# Designing a minibinder against MraZ

The target was the Bacillota transcriptional regulator MraZ, in this sequence: MALTALMGTYHHNIDAKGRMSFPTKLRDLLGGEFYVTKSINQKCLTIYSKSEWEKLANKIAELPDSMGGLDIKRWLFSGAGELVPDKQGRVLIPSDLREFAGLKKDVVVIGLDDKAEIWDKELWDAQQSNMDMSAMLAAMQQLGI

The starting binder had three helices and 63 residues: SARNFADGMTLLILLTQGPDEVVRLVRRFNREIKEGGFPAEERYRRFDELMREVAAAQARAAQ

Modelled complex:
């Protein structure tokens, strides 16, 4: 397997119109177009390659419409967008997504193997400060890491 | 409804992030609900049963 994992923590700025440079290493792995939506379980945005976006869509299709599947489609797909970097490698983050994630000027982009996330810098720092490292290290030891 | 959204999000999280046994349990549940045409009360009862099965599977994985 070639190393195609999205990795790293990158600090960037987003301007008043919602444009930001996207990390070059992540862009190279994500391809010429990639997808942004609300995070399923965090107050941040999630970035998917086309293939990973299709995998997520297929999993959502597995959900019964009567047990939330339709509501999930409305939540995730109606707000989702395709990001295509401009000549300077910048992408436009839609305003409704910026509002959802609480994005201000300073943002953090992180790679998480098969996806990336965009966080507000202050929210990211608060999340990292609240992490229970002892519990996390114990869980990692049980996994043989 | 609010319950439908919350239960749906739980199913999606388990499908995307759960261990193989949990994913199999969720897929069985999803198939049964799609095929069964159950009224809402029965769907919720079956969801609660699924959550107990998931909790047991997660407890075994943590040992």
């Amino acid at each position: 397997m070639a190393l195609t994992a999205l990795m790293g923590t990158y600090h960037h700025n987003i301007d008043a119109k919602g444009r930001m440079s996207f990390p070059t290493k992540l862009r190279d792995l994500l391809g010429g177009e990639f997808y942004v939506t609300k995070s399923i379980n965090q107050k941040c945005l999630t970035i998917y390659s086309k293939s990973e976006w299709e995998k997520l869509a297929n999993k959502i299709a597995e959900l019964p419409d009567s047990m939330g599947g339709l509501d999930i489609k409305r939540w995730l797909f109606s707000g989702a967008g395709e990001l295509v970097p401009d000549k300077q490698g910048r992408v436009l983050i839609p305003s409704d997504l910026r509002e959802f994630a609480g994005l201000k000027k300073d943002v953090v982009v992180i790679g998480l193997d098969d996806k990336a996330e965009i966080w507000d810098k202050e929210l990211w720092d608060a999340q990292q400060s609240n992490m229970d490292m002892s519990a996390m290290l114990a869980a990692m030891q049980q996994l043989g890491i | 409804s609010a319950r439908n959204f919350a239960d749906g999000m739980t199913l999606l999280i388990l499908l995307t992030q759960g261990p193989d046994e949990v994913v199999r349990l969720v897929r069985r549940f999803n198939r049964e609900i799609k095929e069964g045409g159950f009224p809402a009360e029965e769907r919720y009862r079956r969801f609660d049963e699924l959550m107990r099965e998931v909790a047991a599977a997660q407890a075994r994985a943590a040992q």

The site on the target included a helical surface bearing Lys59, Ile60, Glu62, Asp71, Ile72 and Trp75, one loop with Ile40 and Asn41, and another with Leu63, Pro64, Ser66 and Met67. All structures and binding effects here came from computation, not measurement. Each trial made replacements in the reference, the best design up to that point.

## The target's helices and Pro64

The first trial changed phenylalanine 5 to histidine and lysine 34 to phenylalanine. Phe5, on binder helix 1, had rested against target Asp71, Ile72 and Trp75; Lys34, on helix 2, had hydrogen-bonded to the backbone of target Ala61 and Glu62. Of the two designs, the reference was predicted to bind far better. The variant had no reliable bound structure, perhaps because histidine was less hydrophobic or phenylalanine could not donate those bonds.

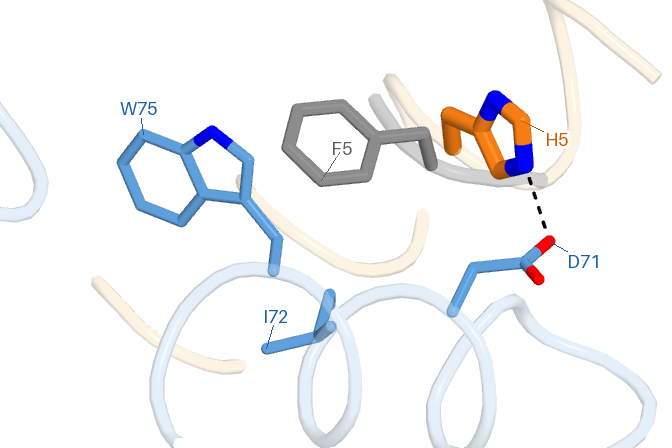
Phenylalanine 5 to histidine beside target Asp71, Ile72 and Trp75, with the old side chain gray, the new one orange and target residues blue. The close-ups each come from a single predicted structure, whose polar contacts are dashed; the discussion ignores those that don't recur across predictions.

Trial 2 changed phenylalanine 5 to leucine, leucine 12 to isoleucine and alanine 62 to serine. Binder Leu12 had touched target Ile40, Lys59 and Ile60, while binder Ala62 lacked lasting contacts. Compared with the reference, the variant lost predicted affinity. Leu5 kept phenylalanine's partners, and Ile12 traded target Ile40 for Leu63. Either new shape may have fitted less closely.

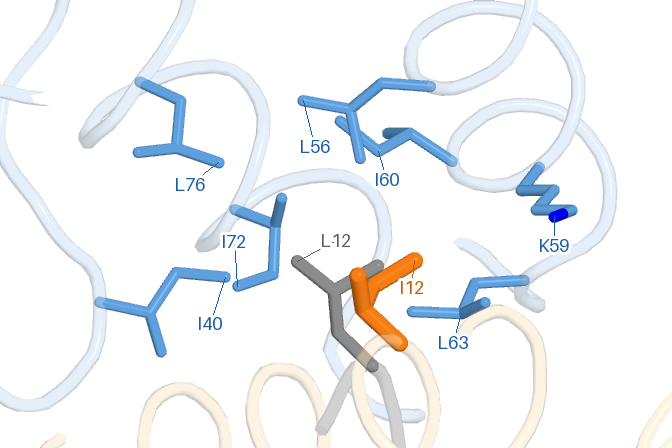
Leucine 12 to isoleucine among target Ile40, Lys59, Ile60 and Leu63.

Trial 3 changed arginine 27 to tryptophan and phenylalanine 29 to lysine, both on helix 2. Arg27 had formed a salt bridge with target Glu62, and Phe29 had touched target Met67. With these replacements, predicted binding declined sharply. No dependable complex emerged, plausibly because a charge pair was lost and a hydrophobic position became charged.

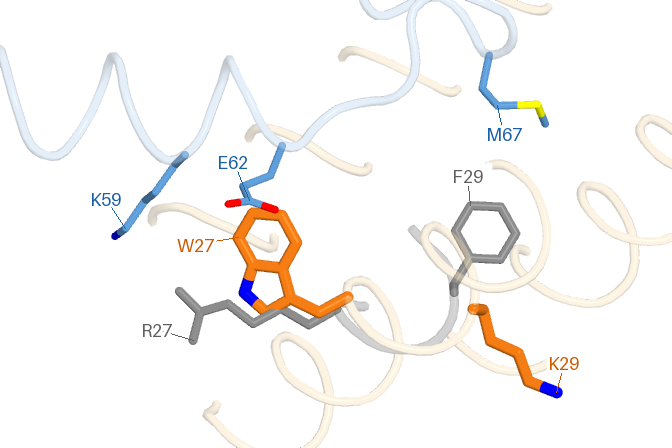
Arginine 27 to tryptophan and phenylalanine 29 to lysine, with target Lys59, Glu62 and Met67.

Trial 4 changed serine 1 to asparagine and asparagine 30 to valine. Ser1 had grazed target Asp71, and Asn30 had lain against target Pro64. Neither design was clearly the better predicted binder, so the reference stayed. Asn1 made no lasting contact, but Val30 still met Pro64, suggesting that this contact did not require an amide.

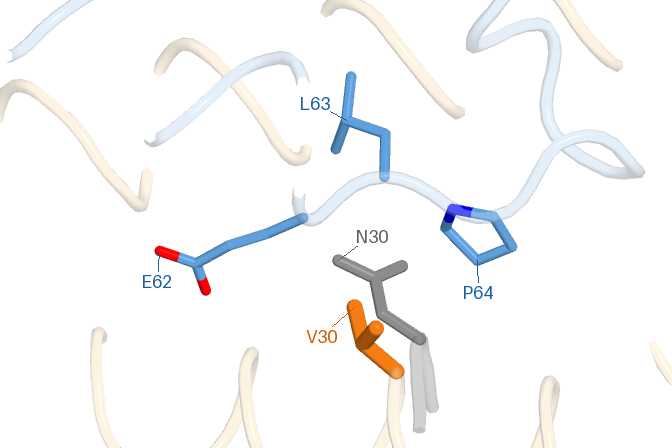
Asparagine 30 to valine near target Glu62, Leu63 and Pro64.

## The Ile40 and Met67 loops

Trial 5 changed glutamine 17 to tyrosine and isoleucine 33 to glutamate. Gln17, on helix 1, had brushed target Asn41; Ile33, on helix 2, had touched target Pro64. Relative to the reference, the variant gained predicted affinity, and both replacements were carried forward. Tyr17 lay against target Ile40 and Asn41 and hydrogen-bonded to target Lys115, while Glu33 retained Pro64. Tyrosine's reach may have helped, although neither replacement was tested alone.

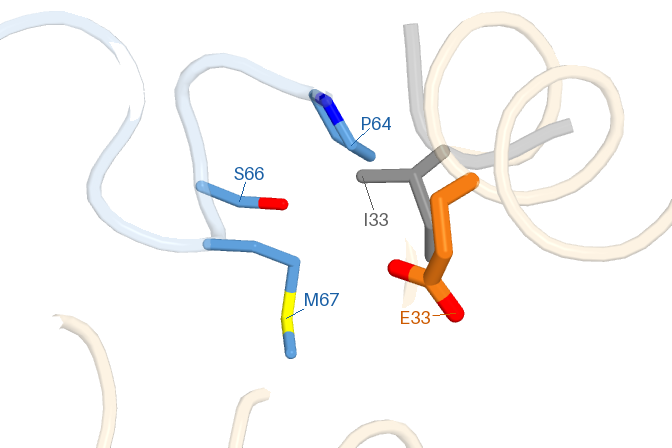
Isoleucine 33 to glutamate beside target Pro64, Ser66 and Met67.

Trial 6 changed aspartate 7 to isoleucine, threonine 16 to isoleucine and proline 19 to serine. Asp7 had touched target Met67, Thr16 had touched target Ile40, and Pro19 sat in a binder loop without steady contacts. Modelled binding improved, and this variant became the reference. Ile7 kept Met67, Ile16 met target Lys59, and Ser19 remained unengaged. Nonpolar side chains plausibly suited methionine and lysine's hydrocarbon stem, though the credit could not be divided.

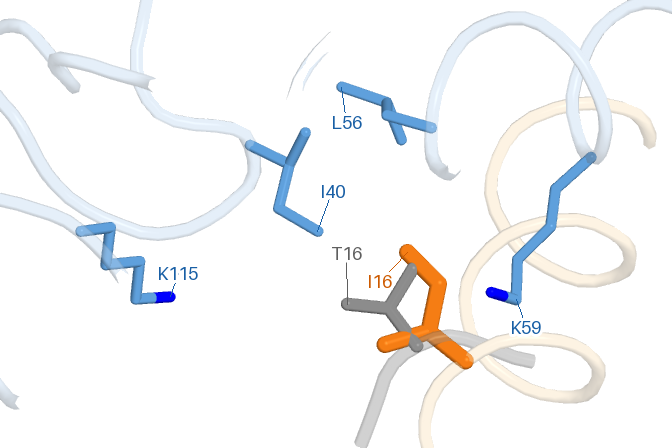
Threonine 16 to isoleucine with target Ile40, Leu56, Lys59 and Lys115.

## The Trp75 patch and the Pro64 loop

Trial 7 changed phenylalanine 5 to tyrosine and asparagine 30 to aspartate. Phe5 had covered target Asp71, Ile72 and Trp75, and Asn30 had touched target Glu62 and Pro64. The reference was by far the better predicted binder. The variant could not be placed reliably; a hydroxyl in a hydrophobic patch and an acid near Glu62 were both possible causes.

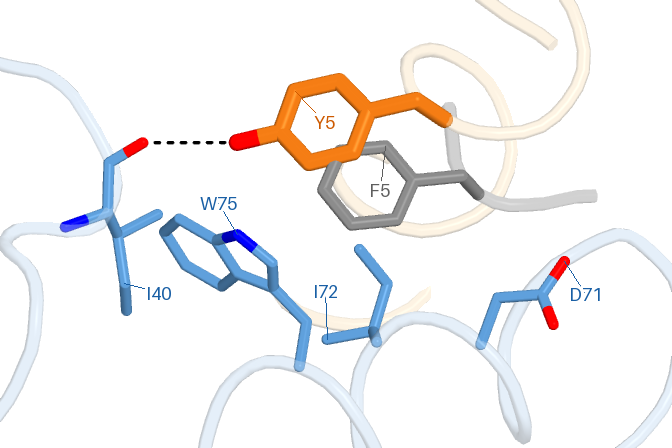
Phenylalanine 5 to tyrosine beside target Ile40, Asp71, Ile72 and Trp75.

Trial 8 changed phenylalanine 5 to tyrosine, isoleucine 16 to valine and phenylalanine 29 to valine. Phe5 had occupied the same patch, Ile16 had met target Lys59, and Phe29 had only skimmed target Pro64 and Met67. Against the reference, the variant showed a large loss of computed affinity. Val29 engaged both those residues, but Tyr5 lost Asp71, Val16 hardly reached Lys59, and binder Met9 left Trp75. Helix 1 had probably become less well seated.

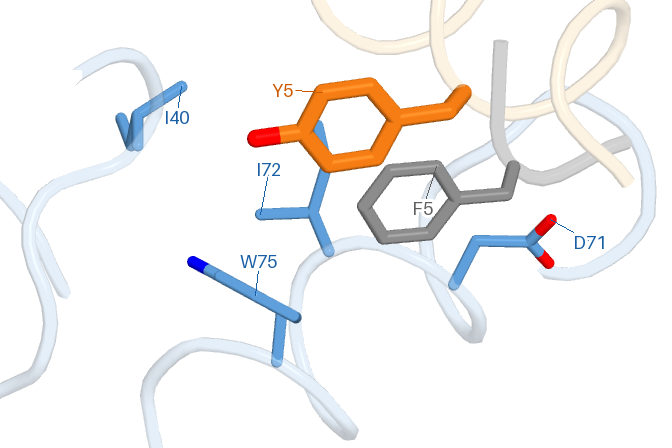
Phenylalanine 5 to tyrosine, with target Asp71, Ile72 and Trp75.

Trial 9 changed only asparagine 30 to aspartate, where the amide had touched target Glu62 and Pro64. Predicted binding declined. Asp30 kept both partners and added target Leu63. Since neutral valine had been tolerated earlier, repulsion from Glu62 was the likely explanation. The loss was smaller than in trial 7, suggesting that Tyr5 had also contributed there.

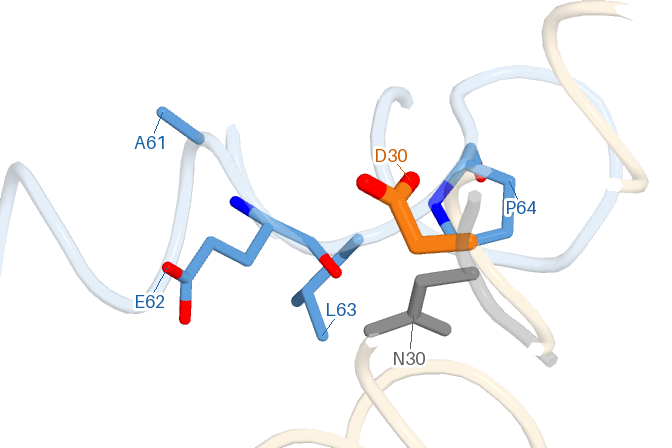
Asparagine 30 to aspartate near target Ala61, Glu62, Leu63 and Pro64.

Trial 10 changed asparagine 4 to lysine and glutamate 33 to tryptophan. Asn4 had lightly touched target Ser66, Met67, Gly68 and Asp71; Glu33 had rested on target Pro64 and Met67. Of the pair, the reference was expected to bind better. Lys4 stayed peripheral and Trp33 added a hydrogen bond to Ser66, but Tyr44 and Phe47 of binder helix 3 lost Met67. The bulky ring may have displaced them.

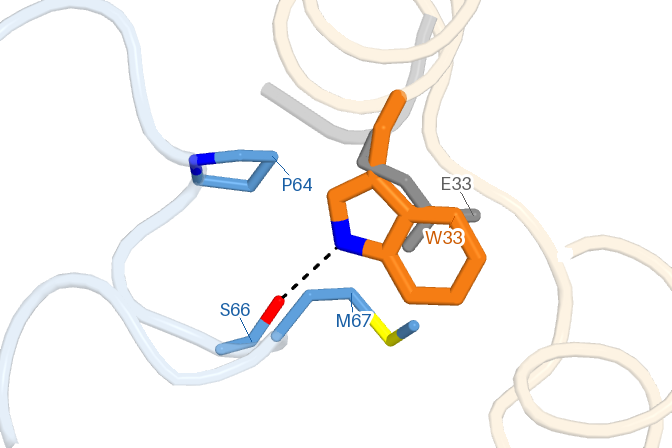
Glutamate 33 to tryptophan beside target Pro64, Ser66 and Met67.

Trial 11 changed leucine 15 to methionine and glutamate 33 to tyrosine. Leu15 had touched target Lys59, and Glu33 target Pro64 and Met67. The variant's predicted affinity fell below the reference's. Met15 added target Glu62 and Tyr33 kept glutamate's partners, but binder Lys34 lost Pro64 and its bond to the Glu62 backbone. Again, a ring at 33 may have disturbed its neighbors.

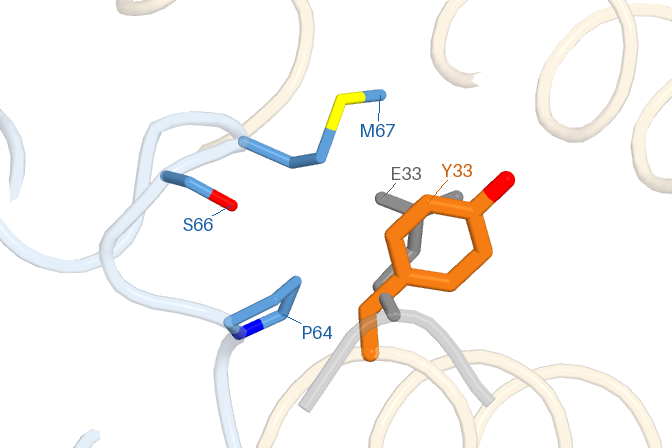
Glutamate 33 to tyrosine beside target Pro64, Ser66 and Met67.

## The surface from Ile40 to Glu62

Trial 12 changed isoleucine 7 to glutamine, leucine 12 to phenylalanine and leucine 15 to phenylalanine. Ile7 had touched target Met67, both leucines target Lys59, and Leu12 also target Ile60. With all three introduced, modelled binding dropped steeply. Both rings found additional partners, but Gln7 scarcely reached Met67, and binder Phe5 and Met9 lost target Trp75. The added bulk may have shifted helix 1.

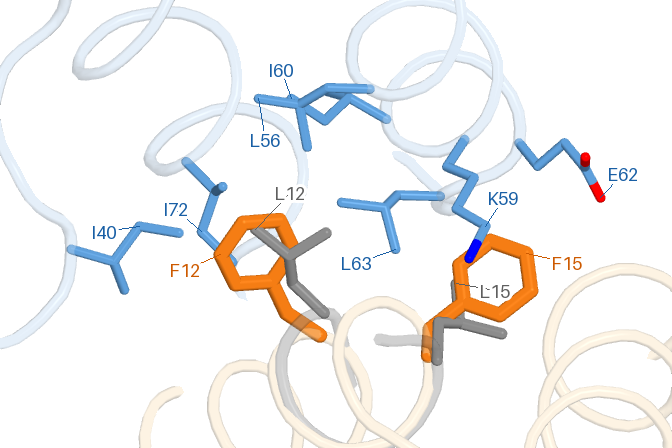
Leucine 12 to phenylalanine and leucine 15 to phenylalanine, with target Ile40, Lys59, Ile60, Glu62, Leu63 and Ile72.

Trial 13 changed leucine 11 to phenylalanine and arginine 27 to phenylalanine. Leu11 had touched target Pro64, and Arg27 had paired with target Glu62. The reference was much the stronger predicted binder. As in trial 3, a variant lacking that salt bridge gave no trustworthy complex, although crowding at 11 could also have mattered.

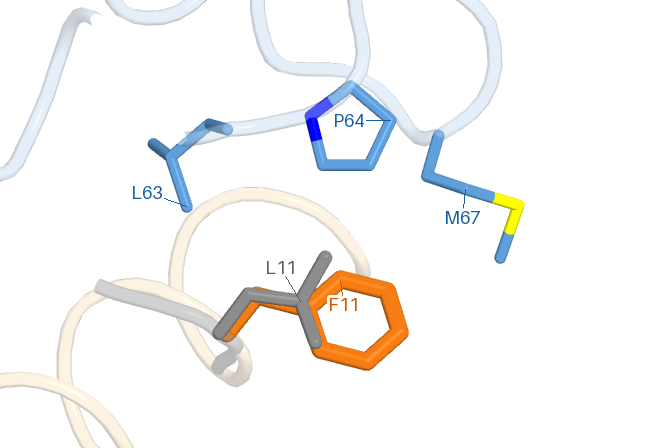
Leucine 11 to phenylalanine near target Leu63, Pro64 and Met67.

Trial 14 changed leucine 12 to methionine and isoleucine 16 to valine. Both old residues had touched target Lys59, and Leu12 also target Ile60. Compared with the reference, the variant lost computed affinity. Met12 exchanged Lys59 for target Ile40 and Ile72, and Val16 only grazed Lys59. Poorer coverage of that lysine was a plausible cause.

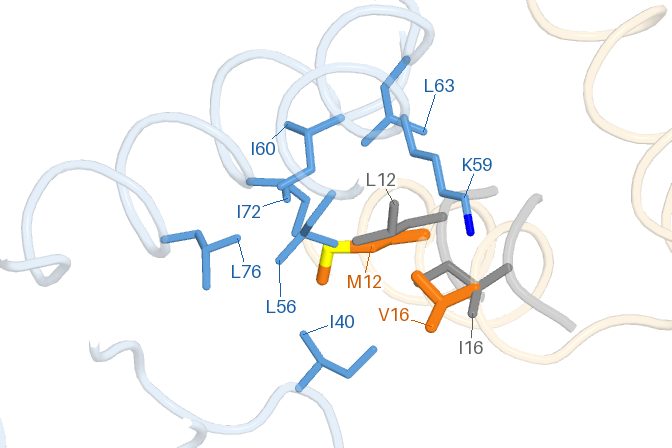
Leucine 12 to methionine and isoleucine 16 to valine, with target Ile40, Leu56, Lys59, Ile60 and Ile72.

Trial 15 changed phenylalanine 5 to tyrosine, methionine 9 to leucine and phenylalanine 29 to valine. Phe5 and Met9 had shared target Ile72 and Trp75, while Phe29 had brushed target Pro64 and Met67. Predicted binding weakened. Tyr5 hydrogen-bonded to the target Ile40 backbone and Val29 met Met67, but Leu9 missed Trp75 and binder Lys34 lost its bonds to the target backbone. Those losses apparently outweighed the gains.

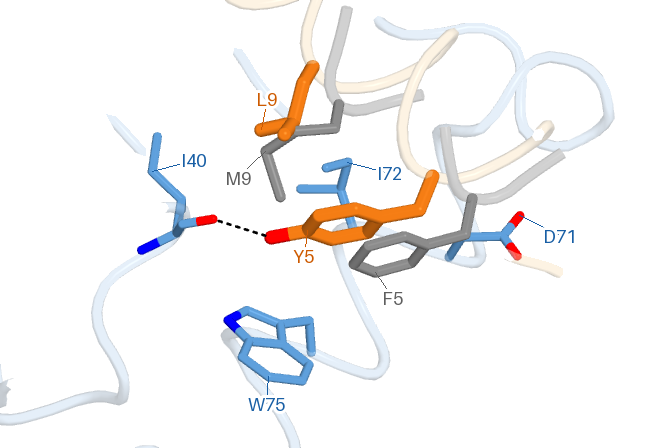
Phenylalanine 5 to tyrosine and methionine 9 to leucine, with target Ile40, Asp71, Ile72 and Trp75.

Trial 16 changed methionine 9 to isoleucine, lysine 34 to glutamate and arginine 43 to isoleucine. Met9 had spanned target Ile40, Ile72 and Trp75, Lys34 had bonded to the backbone of target Ala61 and Glu62, and Arg43 had touched target Met67. Prediction favored the reference by a wide margin. No credible complex resulted. Reversing the charge beside Glu62 was one likely cause, though it was not isolated.

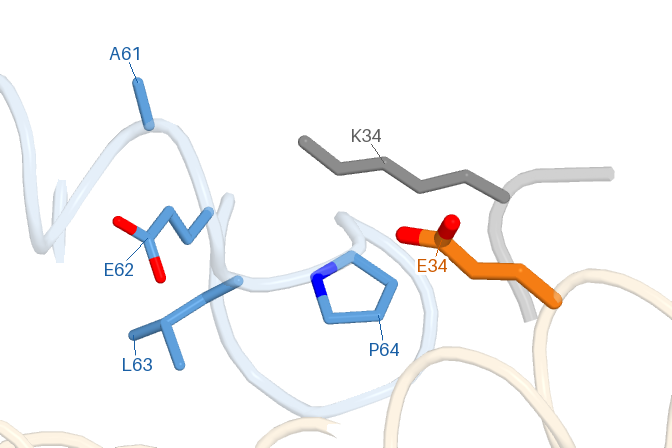
Lysine 34 to glutamate near target Ala61, Glu62, Leu63 and Pro64.

## Asn41 and the Leu63–Met67 stretch

Trial 17 changed isoleucine 13 to arginine on helix 1, where Ile13 had made only glancing contact with target Ile40. Relative to the reference, predicted affinity rose, and the replacement was kept. Arg13 lay along Ile40 and hydrogen-bonded to its backbone and to target Asn41, which also gained a bond from binder Tyr17. A long stem with a polar tip seemed to suit this loop's mixed chemistry.

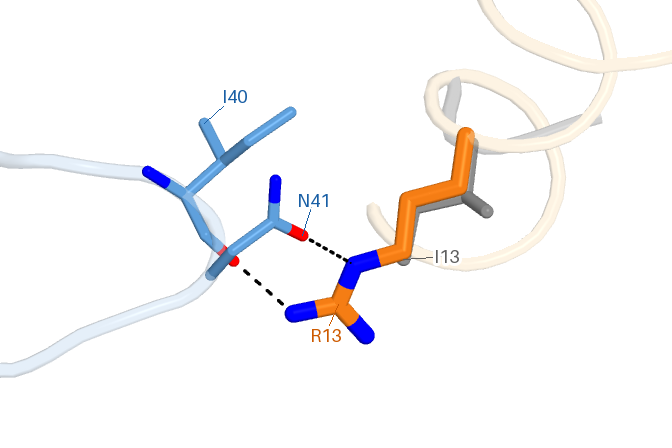
Isoleucine 13 to arginine beside target Ile40 and Asn41.

Trial 18 changed leucine 11 to phenylalanine and tyrosine 44 to alanine. Leu11 had skimmed target Leu63, Pro64 and Met67, and Tyr44 had rested on Met67. With both introduced, computed binding declined greatly. Phe11 met Leu63, but Ala44 made no lasting contact, and binder Leu15 and Asn30 lost target Glu62. Uncovering Met67 or crowding at 11 could have been responsible.

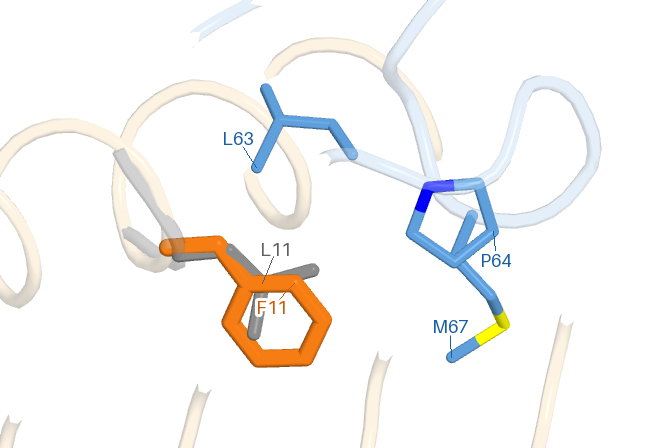
Leucine 11 to phenylalanine with target Leu63, Pro64 and Met67.

Trial 19 changed arginine 13 to leucine, where Arg13 had bonded to target Ile40 and Asn41. Of the two, the reference was the better predicted binder. Leu13 still touched Ile40, but the hydrogen bonds disappeared, including the one from binder Tyr17. With isoleucine also inferior, polar bonding was probably arginine's advantage.

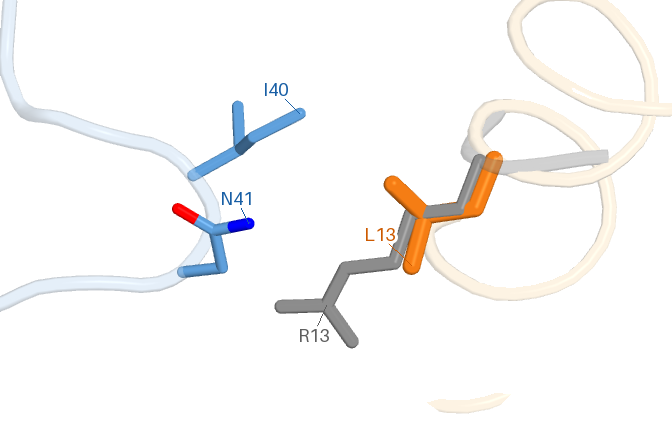
Arginine 13 to leucine beside target Ile40 and Asn41.

## The whole interface

The best design came from trial 17 and carried Ile7, Arg13, Ile16, Tyr17, Ser19 and Glu33. It had a confidently modelled interface and was predicted to bind far better than the start: SARNFAIGMTLLRLLIYGSDEVVRLVRRFNREEKEGGFPAEERYRRFDELMREVAAAQARAAQ

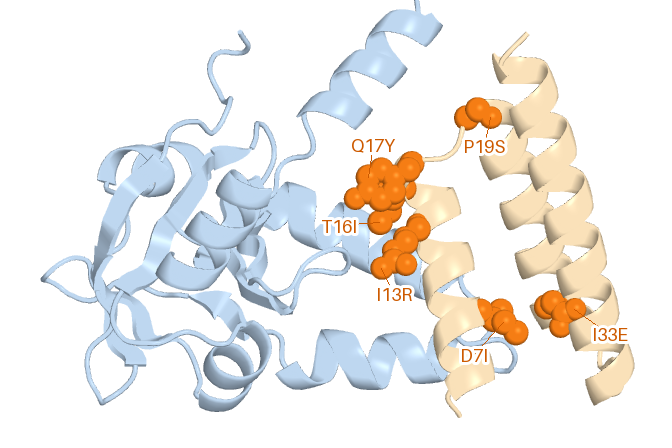
The final complex, with the target pale blue, the binder pale orange and side chains that differ from the start as orange spheres.

The predictions favored a largely hydrophobic helix 1: Phe5 and Met9 against target Ile72 and Trp75, and Leu12, Leu15 and Ile16 around target Lys59. Target Met67 was best covered by binder Ile7 together with Arg43, Tyr44 and Phe47. Polar partners suited the edges, with binder Arg13 and Tyr17 bonding to target Asn41, and positively charged binder Arg27 and Lys34 at target Glu62.

The predictions argued against an acid at binder position 30 and a purely hydrophobic residue at 13. Less certainly, because these replacements came in combinations, they disfavored replacing Phe5, Leu12, Arg27 or Lys34, shrinking Ile16 or Tyr44, and placing aromatic rings at 11, 15 or 33.